Engineer: The target is a WYL domain-containing protein from Alphaproteobacteria, with this sequence: MSSTYELIARAIIERQQVLCFYQGHPRAICPAILGHTNGQEYTLAFQFAGGSSKGLPPEGEWKCFKLAEMSNVELRIGEWHEGSSHRERQQCVKVVDLDVNPFSPYEPRRRVQSKSRSVRPKP

The starting minibinder is: MSSRENYRFVKDFTIVQRKGFERAIKIPGLTKEEKLALVKSAKRALKLLKKYHRKLLKKDPSVKKEIREVEEELEKFRKAIEKNEKLVLAL

This is the structural model for those sequences.
């Protein structure tokens, strides 16, 4: 696991924002899903500030980040931006390790529990 | 996002680049070339930040000054690394 992977995992567990560069643009993101696609580390994250090649919509945008292409990665405490729903099955992260959503439909391989138990909803 | 979030982003990104450099330069066993790469990465980050927020920085000279102060500090670190001097991580 890369040091970037560890930072993104921590951000998901603690609901921290992430500041980084990606493909030549400074970005502020809230990562929601972390895992692997074809052995490479990816995160699906909501970008709420900074730039992108096509420009960032005022409301923000869900984006797929290849961790190997992220640089200057740092965490920031702040408001968690849930973004719009990513209602369809995301295809960025094929093998999901972590999901900020405790009721993830993607069957994450890890359940993130810092010091306390999660309570599952009953049917 | 709001204009207020853009100002917060620029200020925080600047602070975080300085903090990230400080954390990374303390990693044991870094070569001179690796230390220079860390400075270059932080300086490039601030250059690109200014490029994408040029209009905001014209309207708020205090934020522009904050970026310049970090850039000047990074240049002092670059010079010290080139001369194999110990870094003084002073404010």
């Amino acid at each position: 696991m890369s040091s970037t992977y560890e930072l993104i995992a921590r951000a998901i567990i603690e609901r921290q924002q992430v500041l980084c560069f990606y493909q030549g643009h400074p970005r502020a993101i809230c990562p929601a899903i972390l895992g692997h696609t074809n052995g490479q580390e990816y995160t699906l994250a909501f970008q709420f500030a900074g730039g992108s090649s096509k420009g960032l919509p005022p409301e923000g945008e869900w984006k797929c980040f290849k961790l190997a292409e992220m640089s200057n990665v740092e965490l920031r405490i702040g408001e968690w931006h849930e973004g719009s729903s990513h209602r369809e099955r995301q295809q960025c992260v094929k093998v999901v390790d972590l999901d900020v959503n405790p009721f993830s439909p993607y069957e994450p391989r890890r359940r993130v529990q810092s010091k306390s138990r999660s309570v599952r909803p009953k049917p | 996002m709001s204009s207020r979030e853009n100002y917060r982003f620029v200020k925080d990104f600047t602070i975080v680049q300085r903090k990230g450099f400080e954390r990374a330069i303390k990693i044991p066993g870094l070569t001179k070339e690796e230390k220079l790469a860390l400075v270059k990465s932080a300086k490039r980050a601030l250059k690109l930040l200014k490029k994408y927020h040029r209009k905001l920085l014209k309207k708020d000279p205090s934020v522009k000054k904050e970026i310049r102060e970090v850039e000047e500090e990074l240049e002092k670190f670059r010079k010290a690394i080139e001369k194999n001097e110990k870094l003084v991580l002073a404010l």

Analyst: All structures here are computed, so every binding effect is a prediction, not a measurement.

Engineer: How does G20A in the binder alter the way it recognises the target?

Analyst: Predicted recognition worsens. Binder Gly20, in helix 1, only grazes target Glu74, and with alanine the binder has no reliable placement. There may be little room for a side chain here. The starting sequence remains the working design.

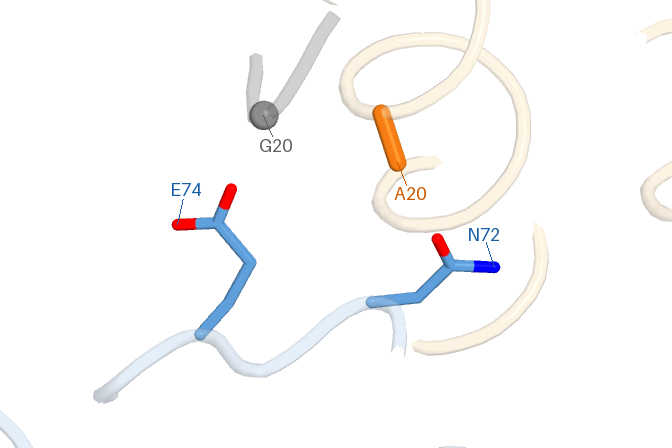
G20A is shown with target Asn72 and Glu74, with the old side chain in gray, the new one in orange and target residues in blue. Each close-up shows one of several predicted models, with close polar atoms joined by dashes; the text follows the consensus of the predictions, so the two can differ.

Engineer: Say we put R8L into the binder. Gain, loss, or no real change in binding?

Analyst: A predicted loss. Binder Arg8, in helix 1, sits near the like charge of target Arg76 but also hydrogen-bonds to the backbone of target Ile77. Leucine cannot make that bond, which may matter more than relieving the repulsion.

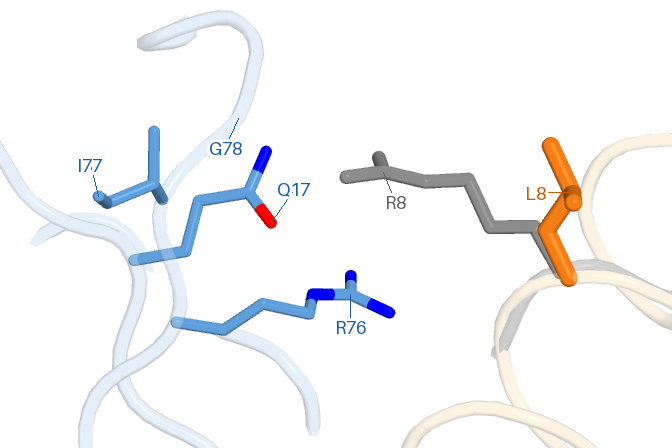
R8L is shown with target Gln17, Arg76, Ile77 and Gly78.

Engineer: Would the L49W variant outcompete the working design for the target?

Analyst: No, it is predicted to lose. Binder Leu49, in helix 2, rests against target Pro26. The variant's position is uncertain, but tryptophan's double ring may be too bulky for that spot.

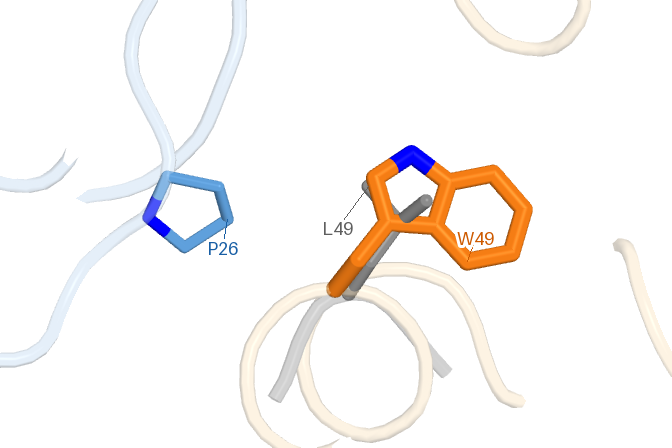
L49W is laid onto the earlier design's pose beside target Pro26.

Engineer: Is S41A harmful or helpful?

Analyst: Harmful, by the prediction. Binder Ser41, in helix 2, hydrogen-bonds to target Asn72. Alanine lacks only the hydroxyl, which suggests that this small polar contact helps position the helix.

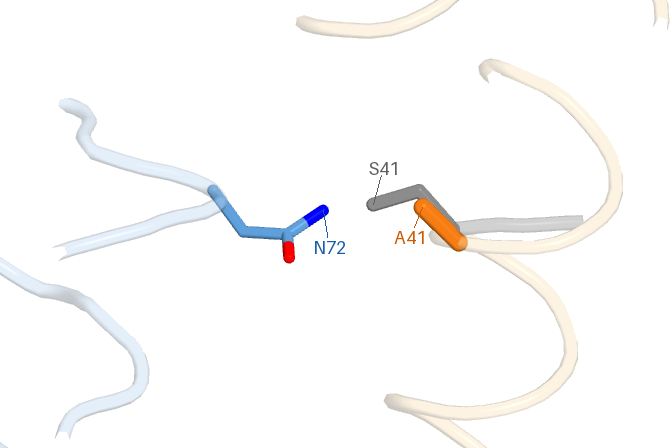
S41A is laid onto the earlier design's pose beside target Asn72.

Engineer: What does E5G do to recognition?

Analyst: It is expected to worsen. Binder Glu5, in helix 1, lies against target Phe48 and forms a salt bridge with target Arg76. Glycine has no side chain for either job, and its flexibility may also loosen the helix.

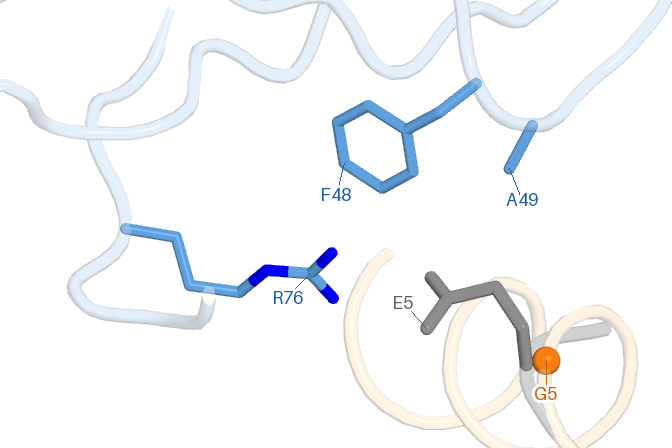
E5G is shown with target Phe48, Ala49 and Arg76.

Engineer: Suppose one step makes M1I+D12Y+Y52F. Gain, loss, or no real change?

Analyst: A computed loss. Binder Met1, in the terminal loop, touches target Phe48 and shares a backbone hydrogen bond with target Pro58. Binder Asp12, in helix 1, forms a salt bridge with target Arg76. Binder Tyr52, in helix 2, lies against target His25 and Pro26, hydrogen-bonding to that histidine and to the backbone of target Gly24. Losing the charge or the hydroxyl could hurt, but this step cannot separate the replacements.

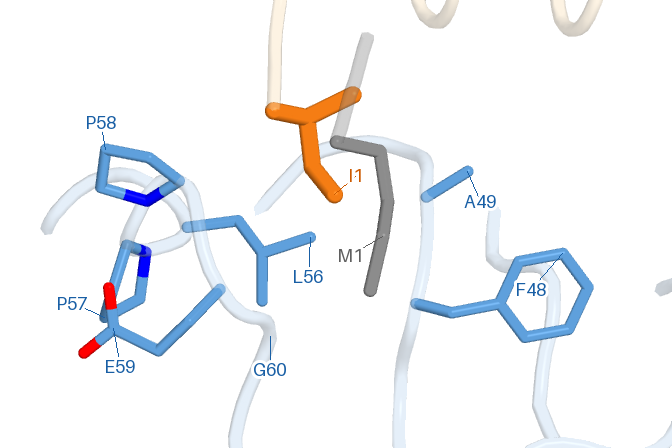
M1I is shown with target residues including Phe48, Ala49 and Pro58.

Engineer: Would G20R beat the working design to the target?

Analyst: No, the prediction puts it behind. Arginine might in principle pair with target Glu74, which binder Gly20 hardly reaches, but no dependable arrangement emerges. Since alanine also fares worse, crowding is a possible explanation for both.

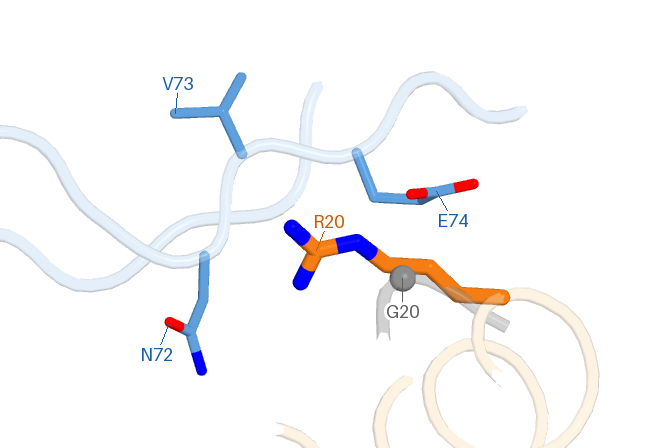
G20R is shown with target Asn72, Val73 and Glu74.

Engineer: Does F13R help or harm?

Analyst: It harms predicted binding. Binder Phe13, in helix 1, covers target Leu19, Phe21 and Pro26. Arginine would bring a charge onto that nonpolar patch, where shedding its surrounding water is probably costly.

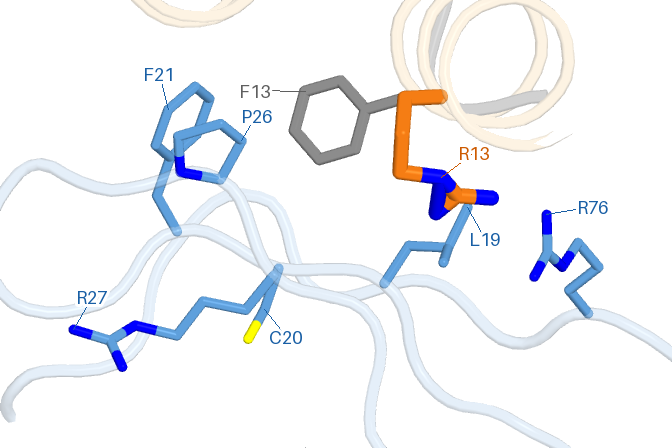
F13R is laid onto the earlier design's pose near target residues including Leu19, Phe21 and Pro26.

Engineer: How does M1H+R23Q+L49F change recognition?

Analyst: Modelled recognition worsens. Binder Arg23, in helix 1, forms a salt bridge with target Glu74 that neutral glutamine cannot keep. The other replacements alter the side chains meeting target Phe48 and Pro26. With the complex poorly defined, no single change can take the blame.

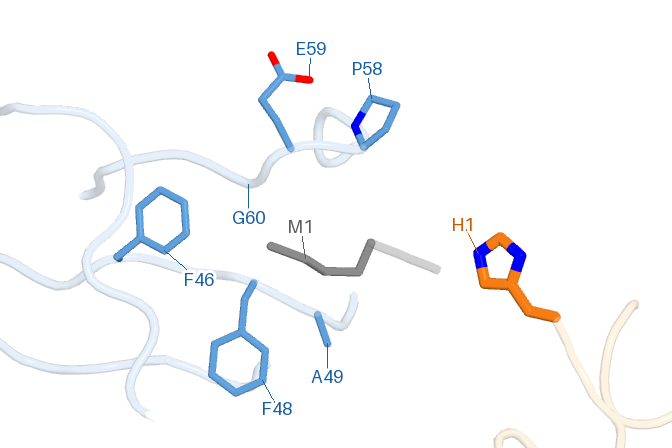
M1H is laid onto the earlier design's pose near target residues including Phe48, Ala49 and Pro58.

Engineer: Say the binder carries E5V. Gain, loss, or no real change?

Analyst: A loss is predicted. Valine could offer target Phe48 a nonpolar surface, but it has no charge for target Arg76. Like glycine, it removes the salt bridge and suits a helix less well than glutamate, so either effect could explain both results.

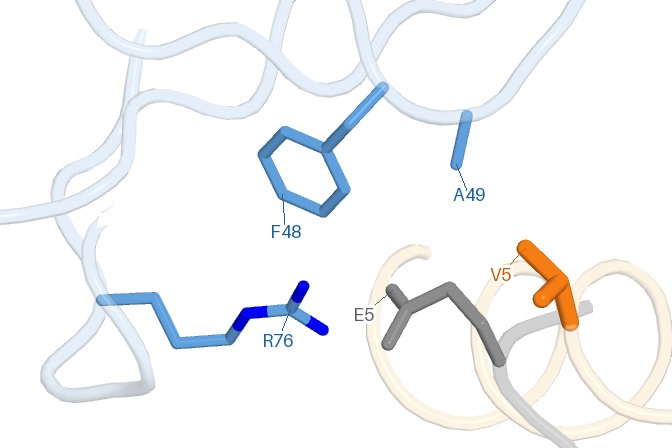
E5V is shown with target Phe48, Ala49 and Arg76.

Engineer: Would D12Y alone outcompete the working design?

Analyst: No, it is expected to lose. Binder Asp12 nestles against target Arg76 and pairs with its charge. Tyrosine can stack on arginine, but no trustworthy contact of that kind appears. The missing charge or the added bulk may be responsible.

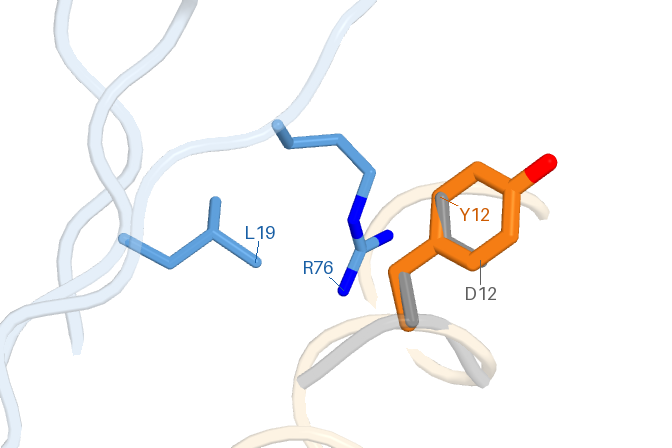
D12Y is shown with target Leu19 and Arg76.

Engineer: Is R23N harmful or helpful?

Analyst: Harmful, as modelled. Asparagine is short and neutral, so it cannot reproduce the salt bridge from binder Arg23 to target Glu74. As this replacement comes alone, it is more direct evidence that the pairing matters.

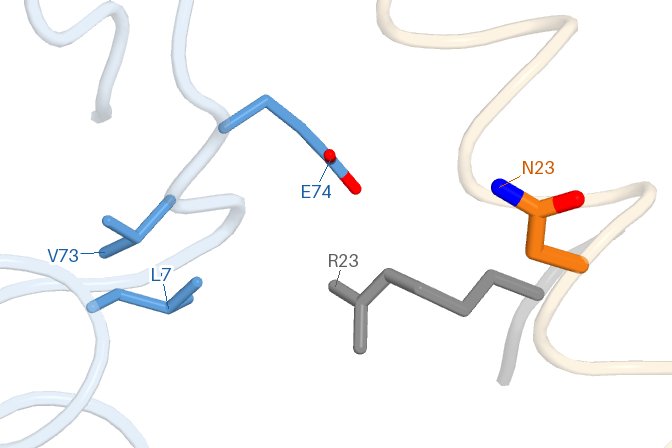
R23N is shown with target Leu7, Val73 and Glu74.

Engineer: How does F9A affect recognition?

Analyst: It worsens in the prediction. Binder Phe9, in helix 1, spreads across target Leu19, Pro26, Arg27, Ala28, Ala49 and Gly50. Alanine's methyl group probably leaves much of that surface uncovered. The working design is still the starting sequence.

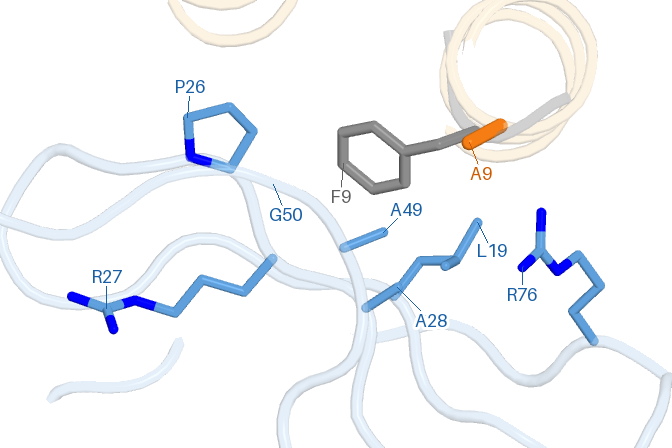
F9A is laid onto the earlier design's pose near target residues including Leu19, Pro26, Ala28 and Ala49.

Engineer: Say we introduce L48Y. Gain, loss, or no real change?

Analyst: A large predicted gain. Binder Leu48, in helix 2, touches target Phe21, and tyrosine keeps that partner. Binder Arg44 now also leans on Phe21, while binder Tyr52 stops pressing against target Pro26. An aromatic ring may fit Phe21 better, though these modest contact changes do not fully explain so large an effect. L48Y joins the working design.

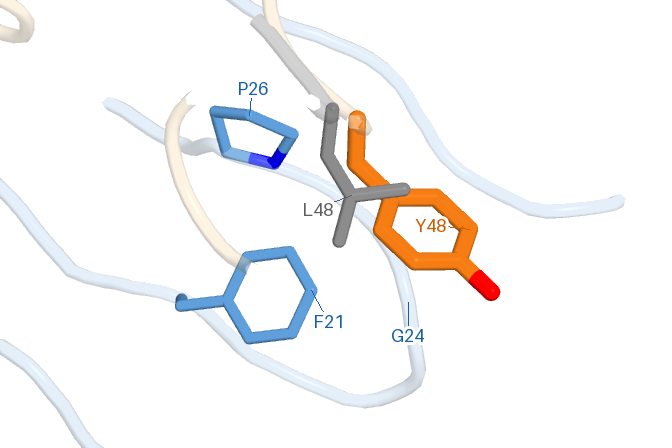
L48Y is shown with target Phe21, Gly24 and Pro26.

Engineer: Would a variant adding G20N+R23K+R44W outcompete that working design?

Analyst: No, it is predicted to lose by a wide margin, and where it sits is unclear. Asparagine adds a side chain at binder position 20, lysine shortens the positive residue reaching for target Glu74, and tryptophan puts a bulky ring where binder Arg44, in helix 2, meets target Phe21. Any of these could contribute, and none is kept.

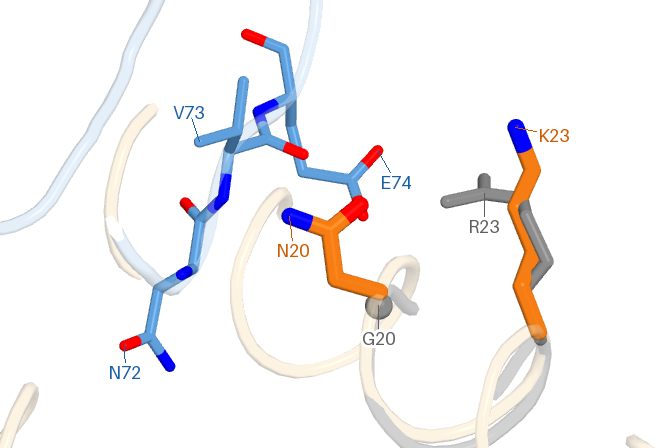
G20N and R23K are laid onto the earlier design's pose near target Asn72, Val73 and Glu74.

Engineer: Is E5D+F9M+A42G harmful or helpful?

Analyst: Very harmful, according to the prediction. Aspartate keeps the charge of binder Glu5 but has less reach toward target Arg76. Methionine gives up the broad ring of binder Phe9. Binder Ala42 only brushes target Asn72, but glycine there may destabilise helix 2. Their separate effects are unknown, and the working design stays as it is.

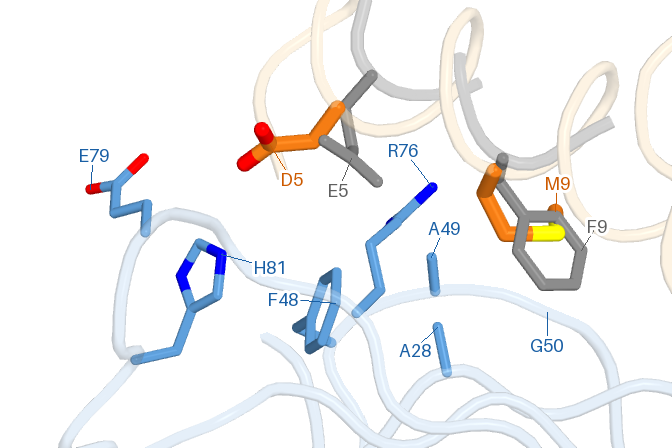
F9M and E5D are shown with target residues including Ala28, Phe48, Ala49 and Arg76.

Engineer: How does Q17M+A42Y+K51R alter recognition?

Analyst: Predicted recognition improves. Binder Gln17, in helix 1, touches and hydrogen-bonds to target Asn72. Methionine gives up the bond but lies across target Leu19, Phe21, Asn72 and Glu74. In helix 2, binder Tyr42 only skims target Asn72 and Glu74, and position 51 has no lasting target contact as either lysine or arginine.

The binder also shifts. Its Phe13 picks up target Arg27 and renews the contacts with target Leu19 and Phe21 seen at the start. Binder Met1 loses its backbone bond to target Pro58, and binder Glu5 leaves target Phe48 and Arg76. Fuller coverage of the nonpolar patch may explain the gain, but no replacement is isolated. All three enter the working design.

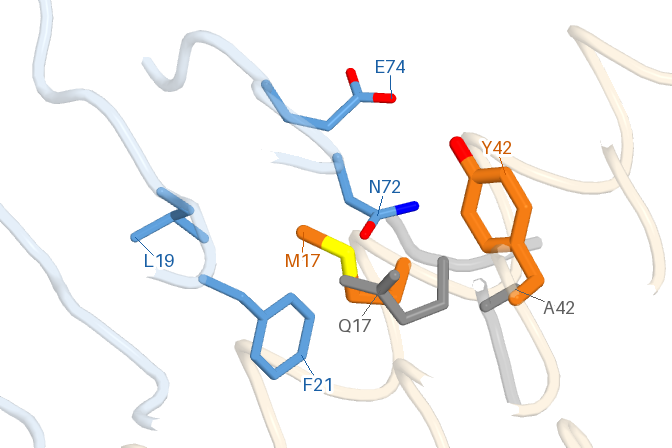
Q17M and A42Y are shown with target Leu19, Phe21, Asn72 and Glu74.

Engineer: Which design comes out best overall?

Analyst: The one carrying Q17M+A42Y+L48Y+K51R. It is predicted to bind far better than the start, and its interface is modelled with confidence. Its sequence is: MSSRENYRFVKDFTIVMRKGFERAIKIPGLTKEEKLALVKSYKRALKYLKRYHRKLLKKDPSVKKEIREVEEELEKFRKAIEKNEKLVLAL

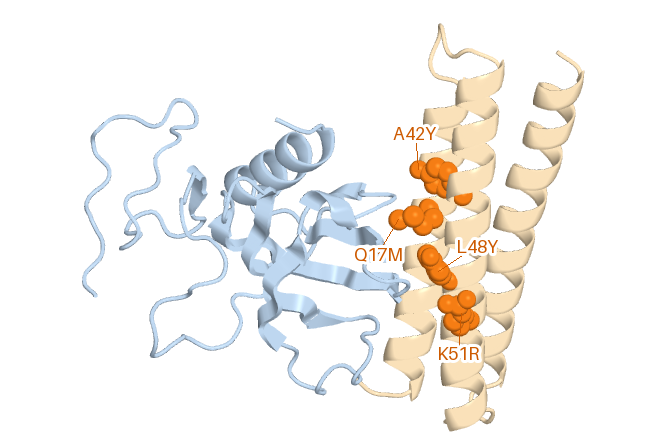
The whole final complex is shown with the target in pale blue, the binder in pale orange and the side chains that differ from the start as orange spheres.

Engineer: So what does this target want from a binder?

Analyst: The predictions favor aromatic and other nonpolar side chains over the strands around target Leu19, Phe21 and Pro26. From binder helix 1, Phe13 and Met17 cover this patch, Val16 meets target Leu19 and Glu74, and Phe9 extends to target Ala28, Ala49 and Gly50. From helix 2, binder Ala45, Tyr48 and Leu49 gather around target Phe21, with tyrosine at 48 giving the clearest single gain. Binder Tyr52 now rests on target Pro26, Gly50 and Gly51 and hydrogen-bonds to the Gly50 backbone.

At the polar edge, they favor binder Arg23 for a salt bridge to target Glu74, and the hydroxyl of binder Ser41 for target Asn72. Binder Glu5, Arg8 and Asp12 are preferred to their replacements in the starting design, but their contacts are absent from the final interface, so their importance there is uncertain.

The predictions argue against putting alanine or arginine at binder Gly20, shrinking Phe9 to alanine, placing arginine's charge at Phe13, enlarging Leu49 to tryptophan, or removing the partners of target Asn72 and Glu74.